The target was a bacterial MafI family immunity protein. Its binding site was a helical surface that mixed small and hydrophobic residues with polar ones, many of them acidic.

Target sequence: MMNDYQKIENALGSLLAVLADSFTESEFNEVKEFIDAGEYGIALETLIDIIEDESKSISKEALLLAKKAGECMDMDSNTIEKRVSRYVKKTG

Starting nanobody (VHH) sequence: EVQLVESGGGVVQPGRSLRLSCAASGFTFIFSLMHWVRQAPGKGLEWIGNINPFGNTPYNPSLKSLVTISRDDSTNTLYLQMNSLRAEDTAIYYCARGPNIDGSDLDRDDPSDYWGKGTLVTVSS

Computed backbone of the complex, before any changes:
């Protein structure tokens, strides 16, 4: 059974990985550095800022992982959804 | 072009160990979420586990004690270590790169996922 930090890092790391095709190498590495340093809240906020500032097109799975990462950190998942859901690419 | 090439399969006796490799090319391996999946004869796909860029390795609970997934980012290689092999572990073993593989809906035909050709492991005396 993963401890709380392992659950947070798994959610954040998987989230960043599924965004790899939408993020530049520089954007990926910026978030990765915060995750490596254990700055998980800053990592998630930075990741969401990048999506917003660059109007990234993201998958539904990325939205679900962002909400999961926030939940692991006792953040309000509704706030995360309000910020991110508009960037989810439409399915045909 | 994305390529995933599994190796290390073969015939092995019950109770033995085997290490499979997956050589990756055509994408940024160090940024990728990588999976191992297997398919026994006449059965559906079974997710074994994955590994993210930070080394987190969630496993299928039924296989957790028998397998270890690792990665070597310097050689773009994914590994599956399997121990105490049983006849029921006979399967084609695939590595995969994909965003939506976490032990749920597995589909080799999903265009957003990349799959290797597989390597056959036969556990037989």
């Amino acid at each position: 059974m993963m401890n709380d930090y392992q659950k947070i890092e798994n959610a954040l790391g998987s989230l960043l990985a599924v965004l790899a095709d939408s993020f530049t190498e520089s954007e990926f590495n910026e978030v990765k550095e915060f995750i490596d340093a254990g700055e998980y809240g800053i990592a998630l906020e930075t990741l969401i800022d990048i999506i917003e500032d660059e109007s990234k097109s993201i998958s539904k799975e990325a939205l679900l992982l962002a909400k999961k990462a926030g939940e692991c950190m006792d953040m309000d998942s509704n706030t995360i959804e309000k910020r991110v859901s508009r960037y989810v690419k439409k399915t045909g | 072009e994305v390529q995933l090439v599994e190796s290390g399969g073969g015939v092995v006796q019950p109770g033995r160990s085997l290490r499979l490799s997956c050589a990756a090319s055509g994408f940024t391996f160090i940024f990728s979420l990588m999976h191992w999946v297997r398919q026994a004869p006449g059965k559906g796909l079974e997710w074994i586990g994955n590994i993210n860029p930070f080394g987190n390795t969630p496993y299928n609970p039924s296989l957790k004690s028998l397998v270890t997934i690792s990665r070597d980012d310097s050689t773009n290689t994914l590994y599956l270590q399997m121990n105490s092999l049983r006849a029921e572990d006979t399967a084609i073993y695939y590595c995969a790169r994909g965003p939506n593989i976490d032990g749920s809906d597995l589909d080799r035909d999903d265009p957003s996922d990349y799959w290797g050709k597989g390597t056959l492991v036969t556990v037989s005396s």

All structures and effects described here came from computed predictions of the interface, not from measurements. Residues are numbered sequentially along each chain rather than by an antibody scheme.

At the start, the binder's CDR2 lay against the target from Glu9 to Ala17 and also reached Lys32 and Ile35. Binder Phe31 in CDR1 rested on target Glu25 and Phe28, and binder Arg97 in CDR3 formed a salt bridge with target Asp21. Each variant was built from and compared with the current lead, initially this design.

Variant 1 changed binder serine 32 to tyrosine and proline 58 to valine. The serine had grazed target Ala17, and the proline had rested on target Asn10. The variant was predicted to bind much more weakly. It could not be placed reliably on the target, leaving its contacts and each edit's share of the loss unclear.

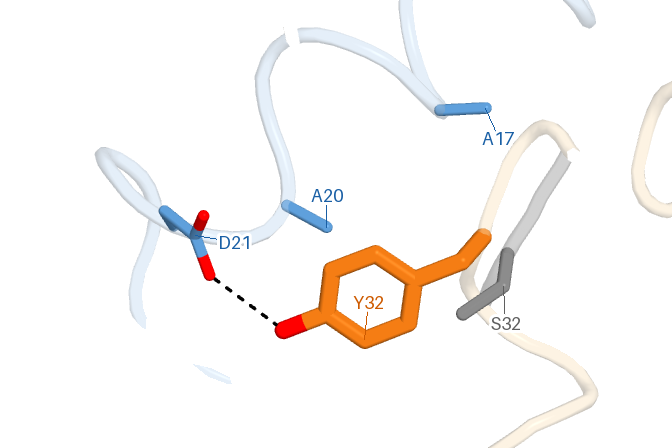
Serine 32 to tyrosine near target Ala17, Ala20 and Asp21, with the old side chain gray, the new one orange and target residues blue. Each close-up shows one of several predicted models, with close polar atoms joined by dashes; the text follows the consensus of the predictions, so the two can differ.

Variant 2 changed phenylalanine 31 to tyrosine and phenylalanine 54 to valine. Binder Phe31 had covered target Glu25 and Phe28, while Phe54 had spanned target Glu9, Gly13, Leu16, Lys32 and Ile35. Predicted binding was weaker, with no dependable bound arrangement. Valine may have been too small to replace the ring, although neither edit was tested alone.

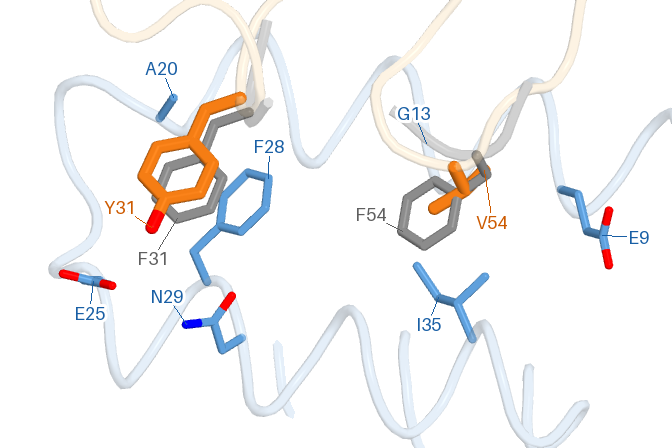
Phenylalanine 54 to valine and phenylalanine 31 to tyrosine, with target Gly13, Glu25, Phe28 and Ile35.

Variant 3 changed proline 99 to arginine in CDR3, where the proline had lightly touched target Val18 and Glu61. It was expected to bind far more weakly, and its placement was uncertain. Despite the nearby acid, the loop may have lacked room for so long a side chain.

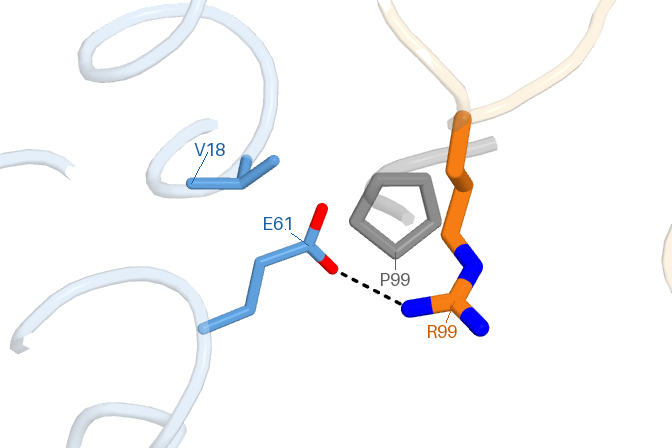
Proline 99 to arginine beside target Val18 and Glu61.

Variant 4 changed only serine 32 to tyrosine, replacing the small CDR1 residue that grazed target Ala17. Modelled binding was much weaker. No contacts could be trusted, but the tyrosine was enough to cause a loss in the starting design, perhaps because the loop as it then sat could not accommodate the ring.

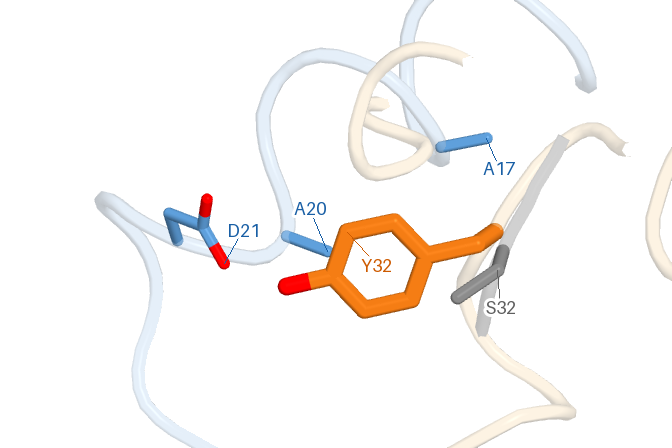
Serine 32 to tyrosine, laid onto the earlier design's pose, near target Ala17, Ala20 and Asp21.

Variant 5 paired leucine 33 to glutamate with proline 58 to serine. The leucine had skimmed target Ser14, Ala17 and Val18, and the proline had met target Asn10. The pair was predicted to bind much more weakly and had no well-defined position. A charge facing that largely nonpolar patch could have been costly, though the serine may have contributed.

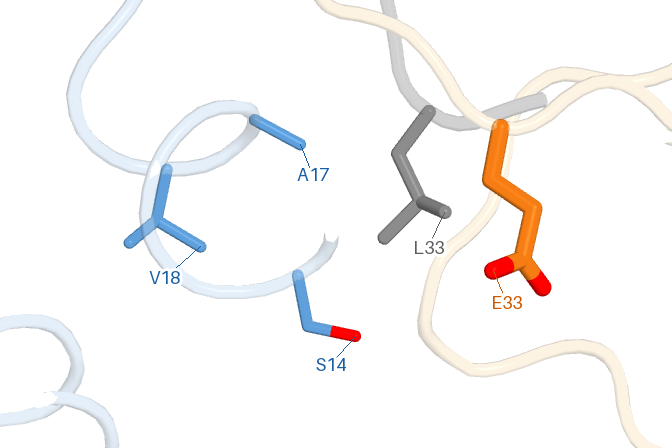
Leucine 33 to glutamate facing target Ser14, Ala17 and Val18.

Variant 6 changed phenylalanine 31 to tyrosine and leucine 33 to isoleucine. The ring had lain on target Glu25 and Phe28, and the leucine had just reached target Ser14, Ala17 and Val18. Computed binding was far weaker, with no reliable contacts to explain it. Both edits were chemically modest, suggesting that CDR1 was sensitive to side-chain shape.

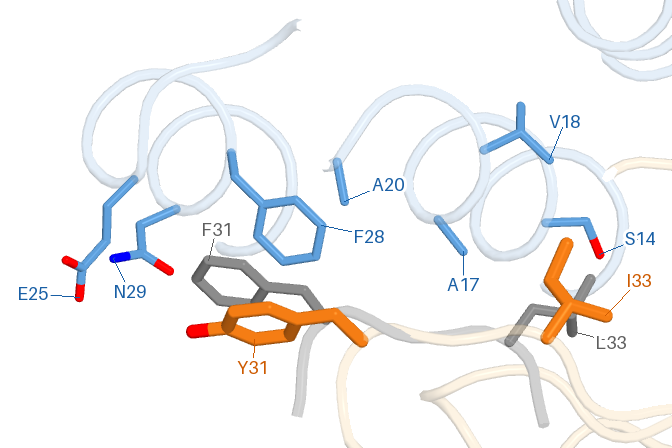
Phenylalanine 31 to tyrosine and leucine 33 to isoleucine, with target Ala17, Val18, Glu25 and Phe28.

Variant 7 changed proline 99 to valine and isoleucine 101 to aspartate in CDR3. Both old residues had brushed target Glu61, and the proline also target Val18. This variant was predicted to bind much more weakly, and its geometry was unresolved. Repulsion between the aspartate and Glu61, or loss of proline's backbone constraint, might have been responsible.

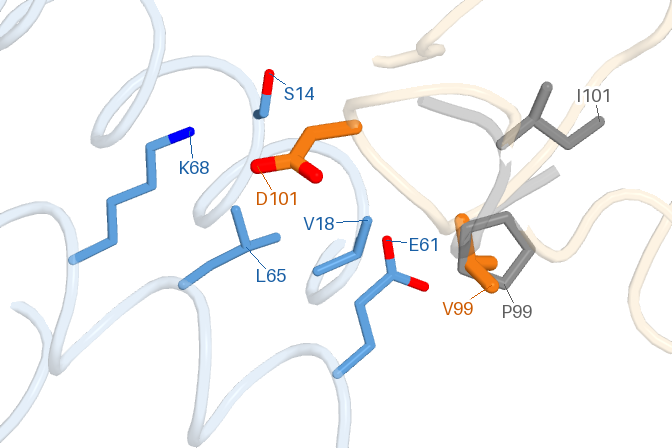
Proline 99 to valine and isoleucine 101 to aspartate, laid onto the earlier design's pose, near target Val18, Glu61 and Leu65.

Variant 8 combined proline 58 to valine with glycine 98 to leucine. The proline had rested on target Asn10, while the CDR3 glycine had no lasting contact. The variant was predicted to bind more tightly and became the current lead. Val58 only grazed Asn10, and Leu98 made no consistent contact. Elsewhere, binder Ile101 settled against target Leu65, and binder Asn56 lost its hydrogen bond to target Glu9. The gain may therefore have come from repositioned loops, though neither edit could be credited alone.

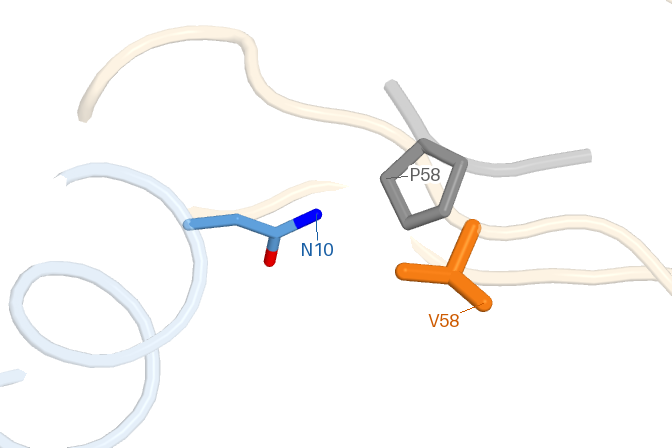
Proline 58 to valine beside target Asn10.

Variant 9 changed isoleucine 30 to asparagine and serine 32 to tyrosine. The isoleucine had no persistent target contact, and the serine had only brushed target Ala17. Predicted binding was much tighter, and both edits joined the current lead. Asn30 still had no regular partner, but Tyr32 lay against target Ala20 and hydrogen-bonded to target Asp21, a natural pairing of ring with methyl group and hydroxyl with carboxylate. Since the same tyrosine had hurt in variants 1 and 4, it probably depended on its surroundings, perhaps on Asn30, Leu98 or both.

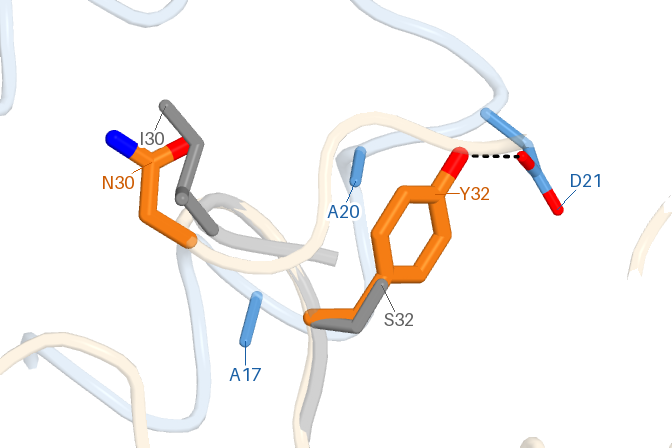
Serine 32 to tyrosine and isoleucine 30 to asparagine, with target Ala17, Ala20 and Asp21.

Variant 10 changed isoleucine 101 to alanine, shortening a side chain that lay on target Glu61 and Leu65. It was predicted to bind about as tightly, and the edit was not kept. The Ala101 backbone hydrogen-bonded to Glu61, binder Leu33 pressed onto target Ser14 and Ala17, and binder Asn52 lost its packing against Ser14. These gains and losses plausibly cancelled.

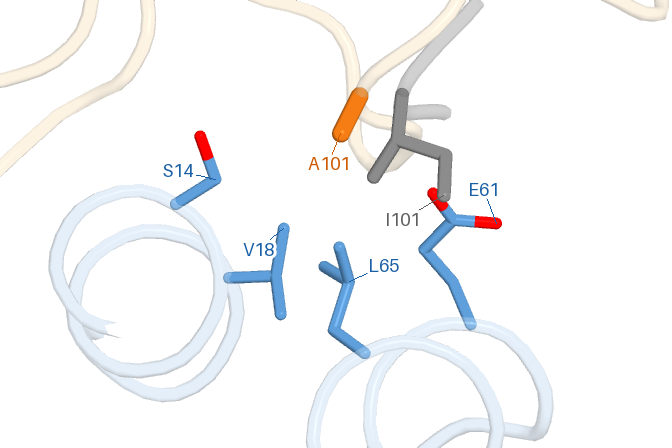
Isoleucine 101 to alanine near target Ser14, Val18, Glu61 and Leu65.

Variant 11 changed asparagine 56 to leucine in CDR2, where the asparagine had sat against target Glu9 and Asn10. Expected binding was far weaker. Leucine touched the same residues, so the contacts did not explain the loss. A polar amide may simply have suited these polar neighbours better than a hydrocarbon.

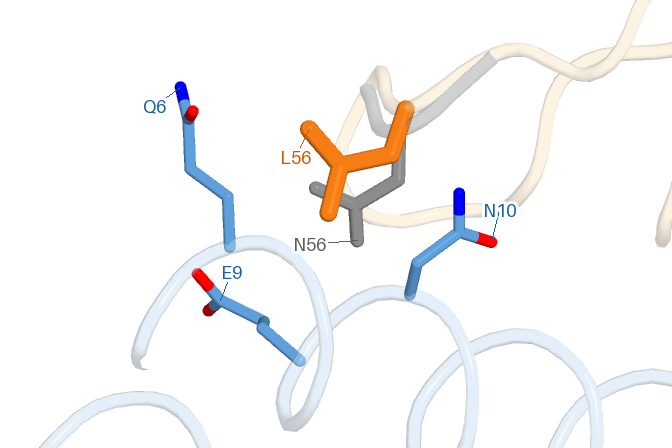
Asparagine 56 to leucine beside target Gln6, Glu9 and Asn10.

Variant 12 changed phenylalanine 31 to isoleucine and isoleucine 101 to phenylalanine. Phe31 had covered target Glu25 and Phe28, and Ile101 had met target Glu61 and Leu65. The exchange was predicted to bind much more weakly and yielded no trustworthy complex. Lost aromatic packing in CDR1 or crowding in CDR3 could each have contributed.

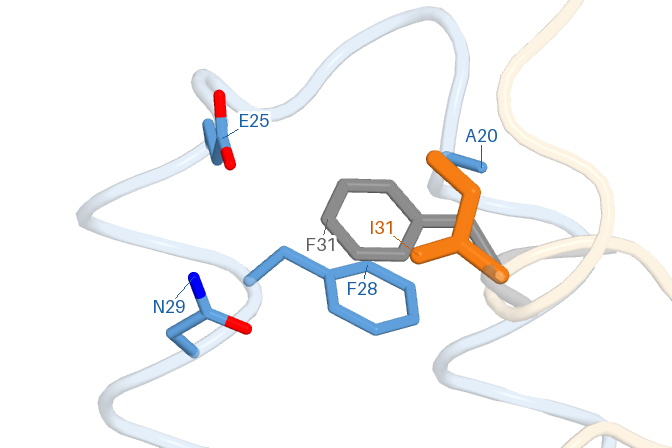
Phenylalanine 31 to isoleucine, laid onto the earlier design's pose, near target Glu25 and Phe28.

Variant 13 changed tyrosine 32 to leucine, replacing the residue that touched target Ala20 and hydrogen-bonded to target Asp21. Computed binding was much weaker, and the binder's position became uncertain. Leucine has neither a flat ring nor a hydroxyl, supporting the inference that the current lead relied on tyrosine's contacts.

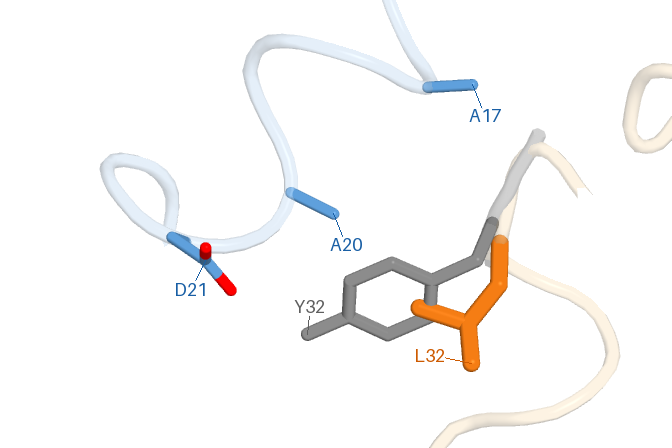
Tyrosine 32 to leucine near target Ala17, Ala20 and Asp21.

Variant 14 combined phenylalanine 31 to tyrosine with proline 99 to glycine. The ring had rested on target Glu25 and Phe28, and the proline had skimmed target Val18 and Glu61. The variant was predicted to bind more weakly. Tyr31 kept the packing and added a hydrogen bond to Glu25, while Gly99 retained the light contacts, so no lost contact accounted for the result. A looser CDR3 or the cost of stripping water from the hydroxyl may have outweighed the new bond.

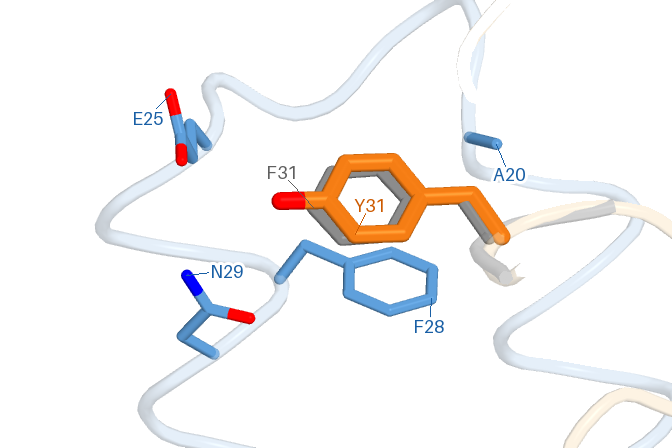
Phenylalanine 31 to tyrosine beside target Ala20, Glu25, Phe28 and Asn29.

Variant 15 changed leucine 33 to isoleucine and arginine 97 to glycine. In the current lead, Leu33 had grazed target Ser14, Ala17 and Val18, and Arg97 only just reached target Asp21. Much weaker binding was predicted, without a settled arrangement. Removing a positive charge near Asp21, loosening CDR3 or moving the side-chain branch at position 33 might each have mattered.

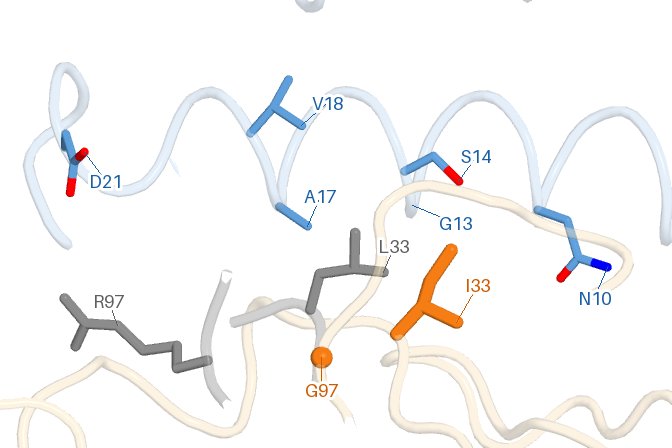
Leucine 33 to isoleucine and arginine 97 to glycine, with target Ser14, Ala17, Val18 and Asp21.

Variant 16 changed phenylalanine 31 to tyrosine and leucine 33 to phenylalanine. Phe31 had lain against target Glu25 and Phe28, with Leu33 brushing target Ser14, Ala17 and Val18. It was modelled to bind far more weakly and could not be positioned with confidence. A ring at position 33 may have crowded the helix, though its effect was not separable from the tyrosine's.

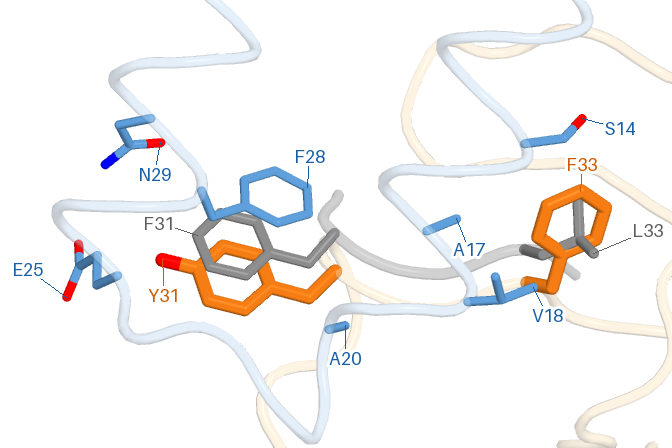
Phenylalanine 31 to tyrosine and leucine 33 to phenylalanine, with target Ala17, Val18, Glu25 and Phe28.

Variant 17 changed aspartate 113 to glycine at a CDR3 position without sustained target contact. It was predicted to bind more tightly and became the current lead. Gly113 had no lasting contact either, so the effect was presumably indirect. Removing a negative charge may have eased repulsion from the acidic target, or glycine may have let the loop adjust.

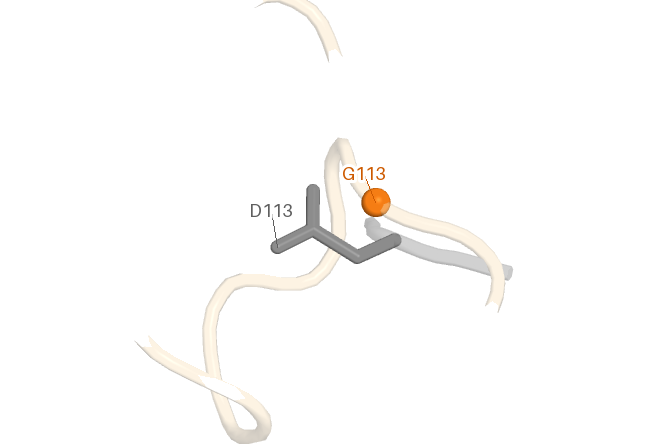
Aspartate 113 to glycine, with no target residue close enough to be drawn.

Variant 17 was the best design overall, with a confidently modelled interface, and was predicted to bind much more tightly than the start. It carried isoleucine 30 to asparagine, serine 32 to tyrosine, proline 58 to valine, glycine 98 to leucine and aspartate 113 to glycine.

Final sequence: EVQLVESGGGVVQPGRSLRLSCAASGFTFNFYLMHWVRQAPGKGLEWIGNINPFGNTVYNPSLKSLVTISRDDSTNTLYLQMNSLRAEDTAIYYCARLPNIDGSDLDRDDPSGYWGKGTLVTVSS

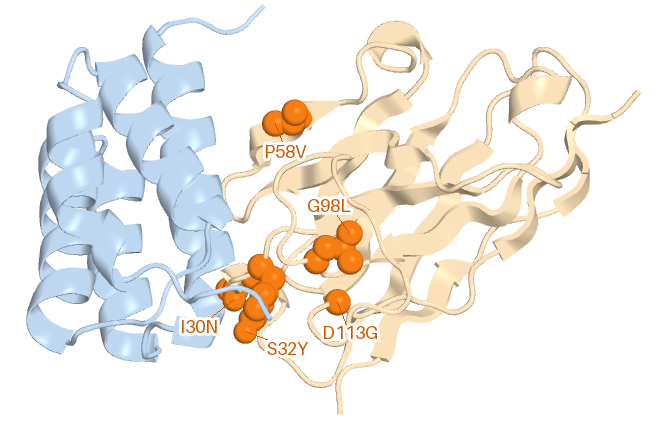
The whole final complex, with the target pale blue, the binder pale orange and side chains that differ from the start as orange spheres.

Against this target, the predictions favored an aromatic core in the binder: Phe31 on target Glu25 and Phe28, Phe54 over the patch around target Gly13, Leu16 and Ile35, and Tyr32 at target Ala20 and Asp21. The tyrosine helped only in designs that also held Asn30, Val58 and Leu98. Polar binder residues met polar partners, with Asn52 hydrogen-bonding to target Ser14 and the Asn10 backbone, Asn56 beside target Glu9 and Asn10, the Thr57 backbone bonding to Asn10, and Arg97 forming a salt bridge with Asp21. Binder Pro53 covered target Ala17, and Ile101 met target Glu61 and Leu65, although alanine served about as well there.

The predictions argued most directly against leucine at binder positions 32 and 56 and arginine at 99, and preferred glycine to aspartate at 113. With less certainty, because those edits came in pairs, they also favored leaving Phe31, Leu33, Phe54 and Arg97 unchanged and keeping an acid out of position 101.